Biochemist: Which surface of the target does this binder cover? The target is a bacterial ATP-dependent DNA ligase family profile domain-containing protein, and the design is a 74-residue minibinder.

Target: MARKQQARPSGYVLFDVVYEDGTQTSNRKVPATELGGLDGDAPARTIIEDQDQKIAEMSGNRRSRIKSLARAGKAKVKAAS

Starting binder: NLLLIFRYFFKKTKSLNAFAEFFLDILDEKSDEVLREVKELLEELKKSGSKRSKIIADELEYKYYLALLEKQQQ

This is the structural model for those sequences.
Amino acid sequence: MARKQQARPSGYVLFDVVYEDGTQTSNRKVPATELGGLDGDAPARTIIEDQDQKIAEMSGNRRSRIKSLARAGKAKVKAAS
Amino acid sequence: NLLLIFRYFFKKTKSLNAFAEFFLDILDEKSDEVLREVKELLEELKKSGSKRSKIIADELEYKYYLALLEKQQQ
Repeated sequence: MARKQQARPSGYVLFDVVYEDGTQTSNRKVPATELGGLDGDAPARTIIEDQDQKIAEMSGNRRSRIKSLARAGKAKVKAAS
Repeated sequence: NLLLIFRYFFKKTKSLNAFAEFFLDILDEKSDEVLREVKELLEELKKSGSKRSKIIADELEYKYYLALLEKQQQ
């Protein structure tokens, strides 16, 4: 039975980001499916950096490098999990 | 409707985290109507000129562009 592989986005984990210049953004969405592997939350940095790049292209405002990143208090994960 | 809820919430709370959660929740829908209302709110916040409004506008503006990006990817 090869039907166990379902690509279903069901929720996200929220992160707070502090940048090298001391500014921050909060409640950044990272798909929960990208987390929980052997690297834990490390993929969140890459995903958030990609989001920041795309937003810089849309807004004209670039963020400095991420200094630190931590899970925020609210996560929108499906209750059925 | 969201503008009225925001103005009430803006007067009642001092917490940036509460605003960040509120903005995240309202932008989860990503409808054209919600995005339009949020853009209007951004313009009002930027017009205010106060330090508090600028900080809140920065949070909202980033989340607004995040919502636009997420809508593009659908």

Structural biologist: It covers a stretch of strand and loop around target T25 to K29, and a helix bearing target Q51, K54, I55 and M58. The binder's helix 4 spans both, while its helix 2 lies against target N27 and K29. All structures and binding outcomes here are predictions drawn from a modeled interface, and none is measured.

Biochemist: What happens in the first trial, L69K in binder helix 4?

Structural biologist: Computed binding goes down. Binder L69 rests against target K54 and M58, where a positive charge may be unwelcome. That is only an inference, since the variant cannot be placed reliably on the target.

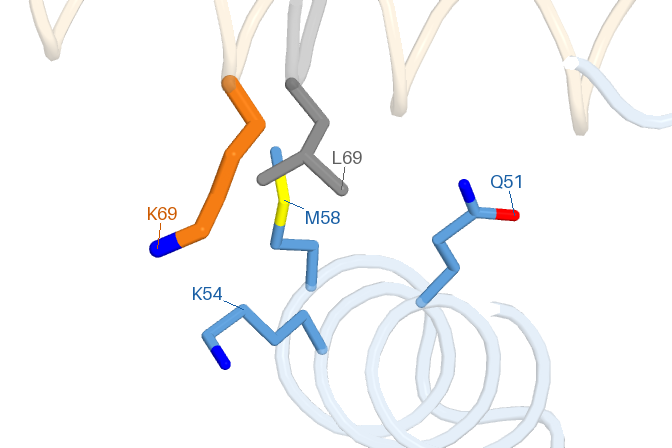
L69K near target Q51, K54 and M58, with the old side chain gray, the new one orange and target residues blue. The close-ups each come from a single predicted structure, whose polar contacts are dashed; the text follows the consensus of the predictions, so the two can differ.

Biochemist: And D28N, in helix 2?

Structural biologist: Predicted affinity is about the same, so the starting design remains the running best. Binder D28 forms a salt bridge with target K29, and that charge appears dispensable, although the variant's pose is uncertain.

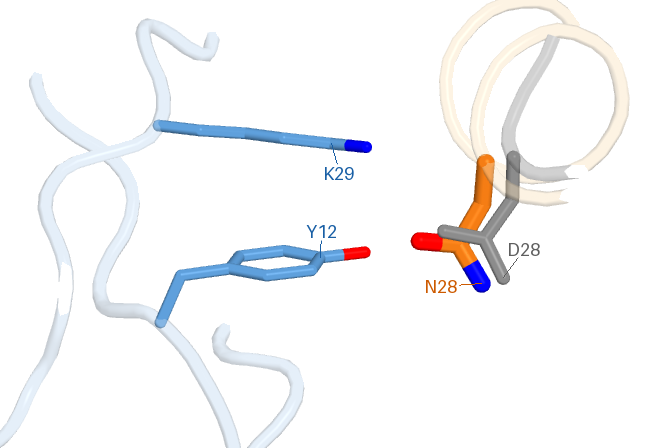
D28N near target Y12 and K29, with the variant laid onto the earlier design's pose.

Biochemist: What does Y62T do in helix 4?

Structural biologist: Computed binding goes up sharply, making this the running best. The tyrosine lay against target T25, R28, D52, I55 and R63, hydrogen-bonding to D52. Threonine keeps the T25 and R28 contacts and hydrogen-bonds to R63.

Elsewhere, binder A20 settles against target S26 and N27, and binder E59 trades its hydrogen bond to target S26 for packing against T25. Binder L24 leaves target L14, and binder D28 loses its salt bridge. The smaller side chain may let the whole binder seat differently.

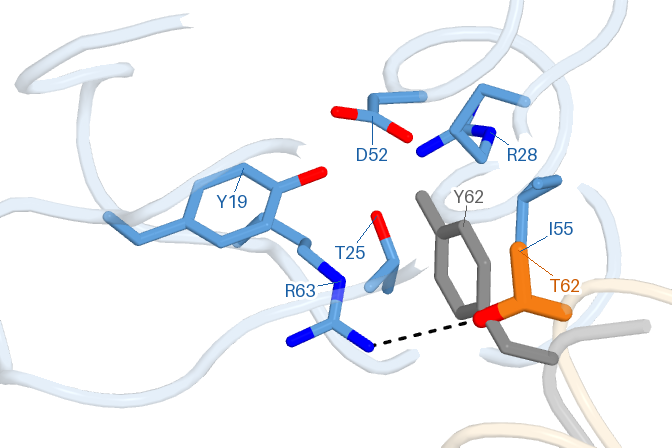
Y62T among target Y19, T25, R28, D52, I55 and R63.

Biochemist: With Y62T carried forward, how does L24T in helix 2 fare?

Structural biologist: Predicted affinity decreases greatly. Leucine leaned on target K29, whereas the shorter threonine only grazes N27 and K29. Binder T62 also loses target R28, and a salt bridge between binder E70 and target K29 disappears. Leucine's nonpolar reach probably supports this side of the interface.

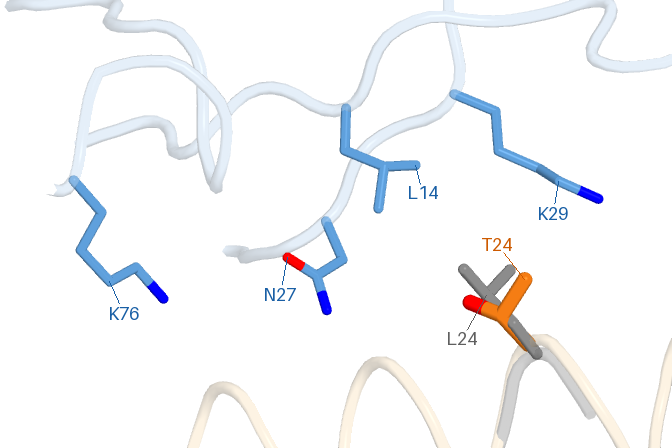
L24T with target L14, N27, K29 and K76.

Biochemist: What about T62I, back in helix 4?

Structural biologist: Computed binding goes down steeply. Isoleucine keeps target T25 and R28 and adds I55, but has no hydroxyl to bond with R63. Taken with the tyrosine result, this suggests the position prefers something both small and polar.

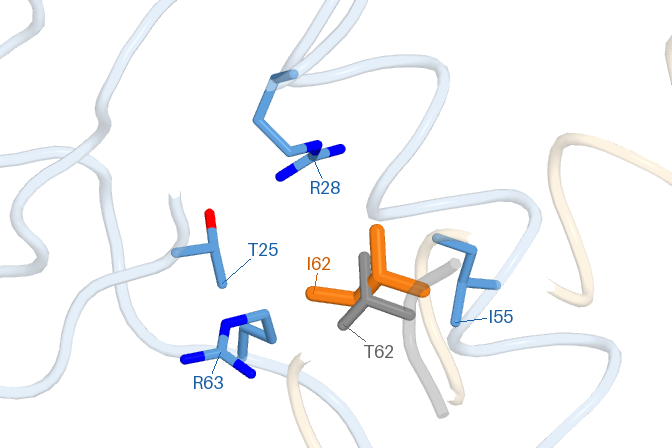
T62I among target T25, R28, I55 and R63.

Biochemist: How does the replacement D25E in helix 2 turn out?

Structural biologist: It decreases predicted affinity. Glutamate keeps the charge and adds length, but neither residue holds a steady contact with the target. Binder N17 even gains a hydrogen bond to target S26, so the contacts don't explain the decline.

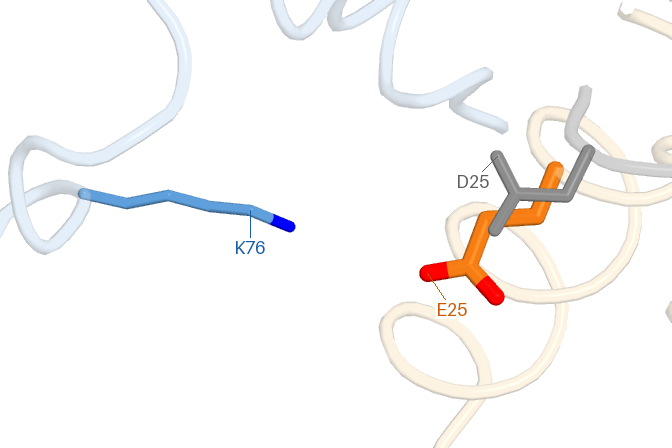
D25E shown with target K76.

Biochemist: And L69R in helix 4?

Structural biologist: There is a large decrease in predicted affinity. Like leucine, arginine lies against target K54 and M58, and it adds a salt bridge to target D50. However, it brings positive charge close to K54, and binder E70 loses its bridge to target K29. Both lysine and arginine fare worse here, consistent with charge repulsion.

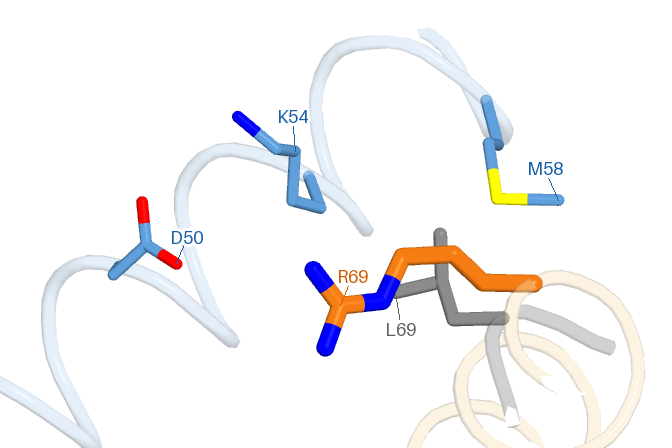
L69R beside target D50, K54 and M58.

Biochemist: What comes of D58H, earlier in that helix?

Structural biologist: Computed binding holds roughly steady, and the replacement is not kept. The aspartate's salt bridge to target R63 gives way to a hydrogen bond with the backbone of target Q24. Binder E61 gains a hydrogen bond to target N61, while binder E59 stops packing against target S26. These changes may cancel out.

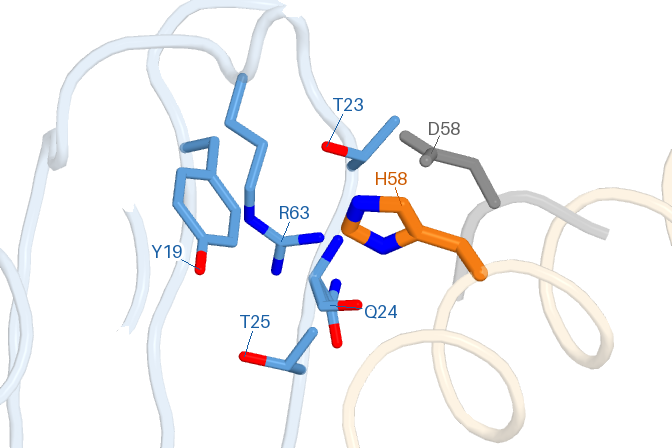
D58H among target Y19, T23, Q24, T25 and R63.

Biochemist: What is the result for K63F, also in helix 4?

Structural biologist: Predicted affinity decreases sharply. Lysine donated a hydrogen bond to the backbone of target S26, which phenylalanine cannot do; the ring rests on target N27 instead. Binder N17 and E59 gain hydrogen bonds to S26, apparently without making up the loss.

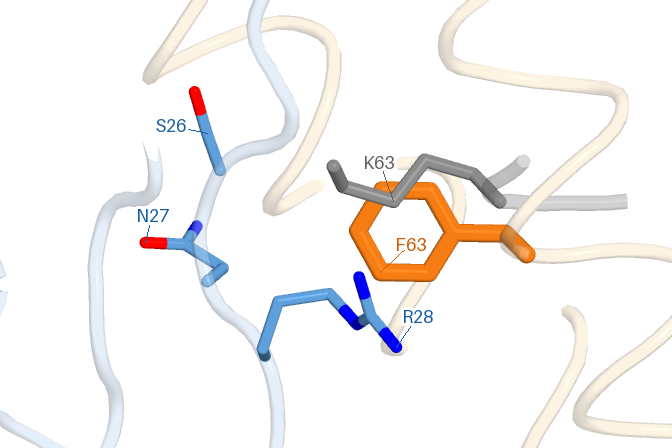
K63F beside target S26, N27 and R28.

Biochemist: And E70W, toward that helix's end?

Structural biologist: Computed binding goes down a long way. Glutamate paired with the positive charge of target K29, while tryptophan finds no lasting partner. The likely cost is a salt bridge exchanged for unused bulk.

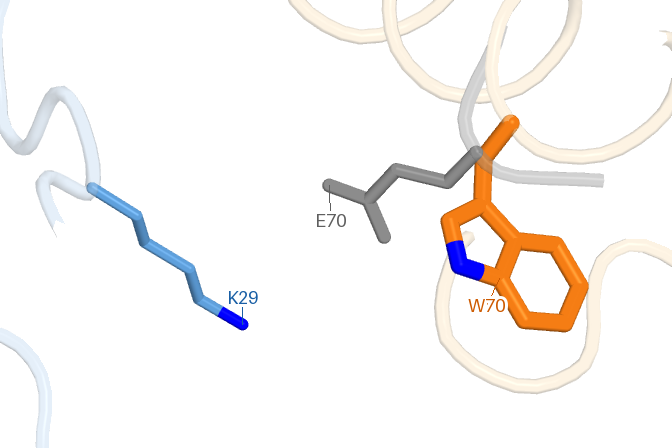
E70W shown with target K29.

Biochemist: How does the trial of L16N in helix 2 go?

Structural biologist: Predicted affinity decreases. Leucine sat against target Q24, and the more polar asparagine makes no consistent contact. Binder E59 gains a hydrogen bond to target S26, but the lost packing seems to matter more.

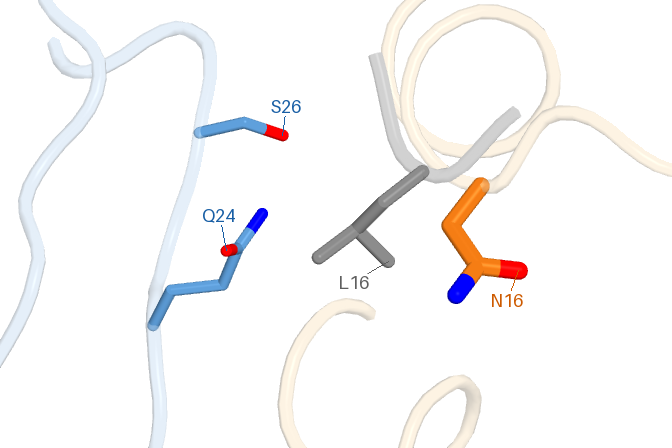
L16N near target Q24 and S26.

Biochemist: What about L68A in helix 4?

Structural biologist: That sends computed binding far down. Leucine touched target M58, which alanine is too short to reach, and the bridge from binder E70 to target K29 also goes. Covering the nonpolar methionine is probably valuable.

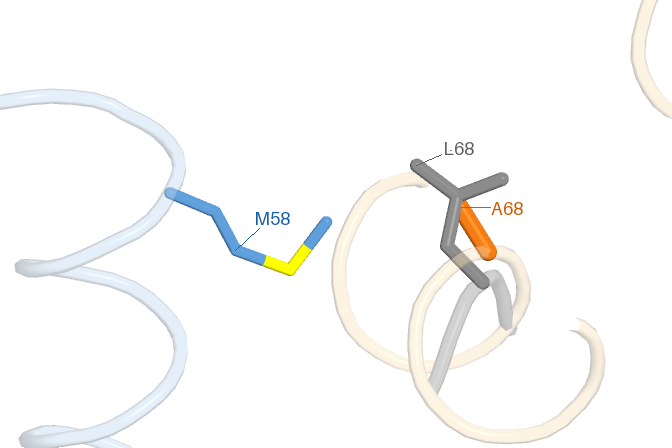
L68A beside target M58.

Biochemist: What follows from E61K in the same helix?

Structural biologist: Predicted affinity decreases greatly. Glutamate only brushed target S59 and N61, and lysine only brushes N61, so the contacts explain little. Reversing the charge may be unfavorable against a target rich in lysine and arginine.

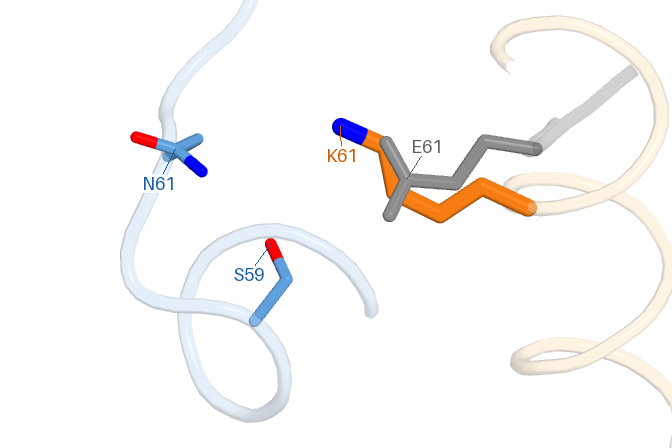
E61K near target S59 and N61.

Biochemist: And D58F, also in helix 4?

Structural biologist: Predicted affinity increases, and this becomes the running best. The salt bridge to target R63 is gone, but the ring lies across target Y19, T23, Q24, T25 and R63. Binder E61 also hydrogen-bonds to target N61. Histidine produced that same bond without a net gain, so phenylalanine's broad packing is the likelier cause.

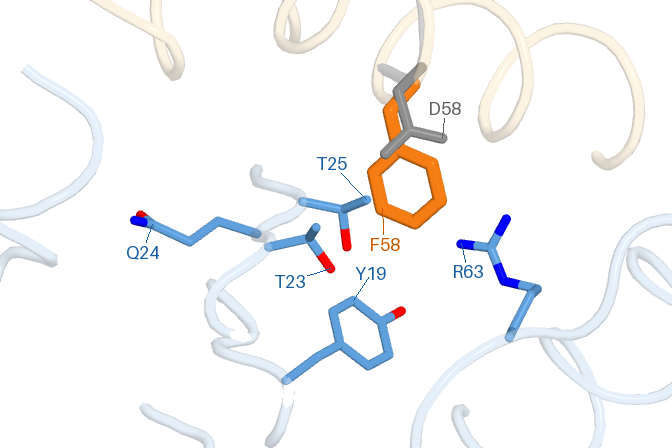
D58F among target Y19, T23, Q24, T25 and R63.

Biochemist: On the Y62T+D58F design, what does L66H in helix 4 do?

Structural biologist: Computed binding is essentially unchanged, so leucine stays. It contacted target Q51 and I55; histidine keeps Q51 and hydrogen-bonds to it. Binder L24 and T62 gain packing against target L14 and R63, respectively. Against that, binder L16 loses its packing, binder N17 loses hydrogen bonds to target D16 and N27, and binder K30 nears the like-charged target K29. It looks like an even trade.

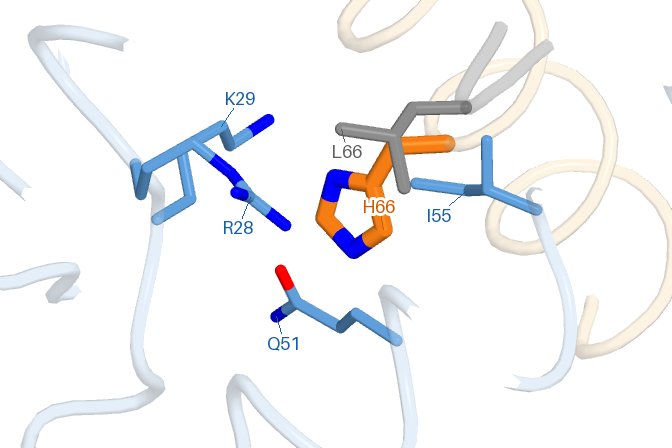
L66H with target R28, K29, Q51 and I55.

Biochemist: How about A20L in helix 2?

Structural biologist: Computed binding goes down. Alanine fitted against target S26 and N27, but leucine holds no steady contact, and binder L16 and N17 lose their partners too. The extra bulk may push this part of helix 2 away, outweighing new links from binder D28 to target K29 and binder E59 to target S26.

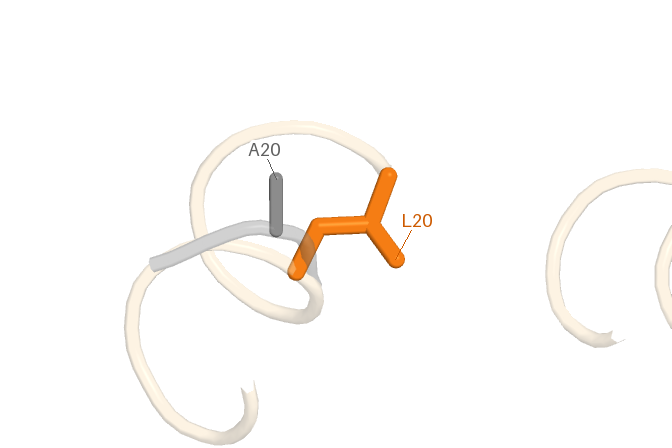
A20L, with the old binder laid onto the new pose and no target residue close enough to draw.

Biochemist: And N17F, a turn earlier?

Structural biologist: Predicted affinity decreases steeply. Asparagine's amide hydrogen-bonded to target D16 and N27, whereas phenylalanine merely skims S26. Binder L16 and A20 lose their packing, although binder L66 picks up target R28. Those hydrogen bonds plausibly help position helix 2.

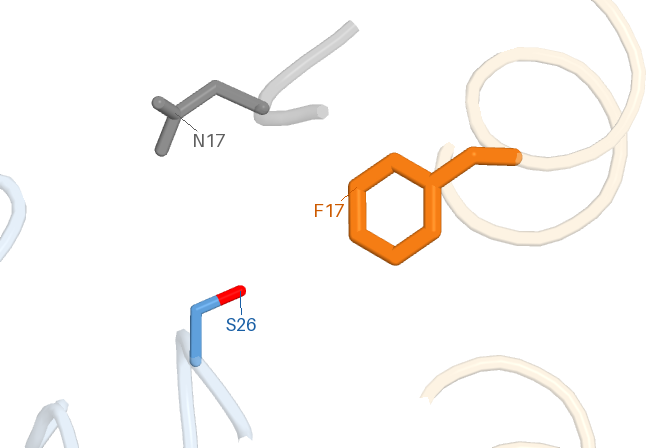
N17F near target S26, with the old binder laid onto the new pose.

Biochemist: What happens with E70L in helix 4?

Structural biologist: The replacement decreases predicted affinity. The salt bridge to target K29 is lost, and leucine offers no stable contact in return. Binder L16 also leaves target Q24, and binder N17 loses its bond to target D16. As with tryptophan, a hydrophobic side chain seems a poor substitute for the charge.

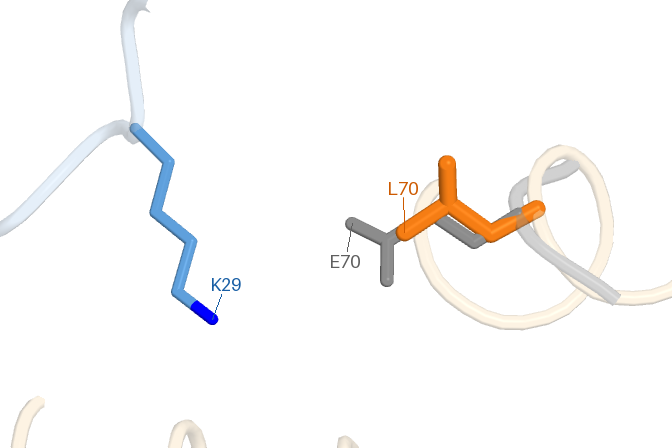
E70L shown with target K29.

Biochemist: And Y65L, in the same helix?

Structural biologist: Computed binding goes down by a wide margin. Tyrosine spanned target I55, M58 and S59, and leucine no longer reaches S59. Binder L16 and N17 lose their contacts, while binder E59 bonds to target S26 and binder L66 meets target R28. The larger ring may help hold the binder's overall orientation.

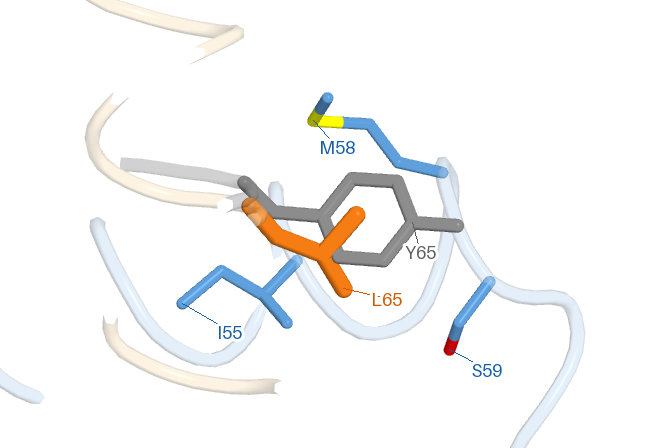
Y65L beside target I55, M58 and S59.

Biochemist: Which design comes out best overall?

Structural biologist: Y62T+D58F, whose predicted affinity is far above the starting design's and whose interface is modeled with confidence.

Its sequence is: NLLLIFRYFFKKTKSLNAFAEFFLDILDEKSDEVLREVKELLEELKKSGSKRSKIIAFELETKYYLALLEKQQQ

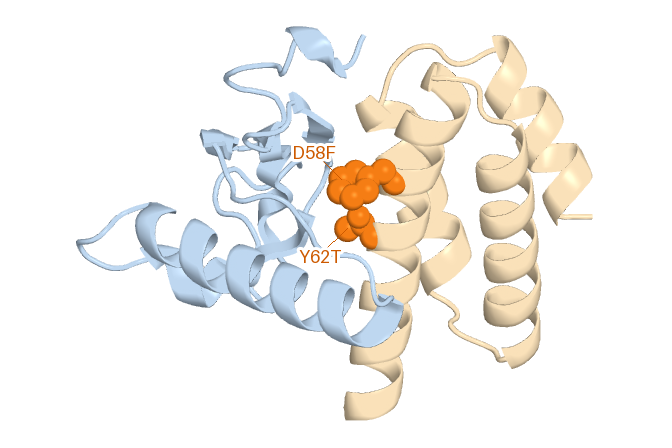
The whole Y62T+D58F complex, with the target pale blue, the binder pale orange and the side chains that differ from the start as orange spheres.

Biochemist: So what does this target want from a binder?

Structural biologist: The predictions favor an interface carried mainly by helix 4. Facing the target's strands and loops, they favor phenylalanine at binder 58 for broad packing, a small polar threonine at 62 to bond with target R63, and lysine at 63 to reach the backbone of target S26. Over the target helix, they favor binder Y65, L68 and L69 clustered around target M58, with either leucine or histidine at binder 66. Glutamate is preferred at binder 70, opposite target K29, and at binder 61.

On helix 2, they favor leucines at 16 and 24, a hydrogen-bonding asparagine at 17 and a small alanine at 20. They argue against positive charge at binder 61 or 69, bulk at 20 or 62, smaller side chains at 24, 65 or 68, and hydrophobic replacements for the polar contacts at 17, 63 and 70.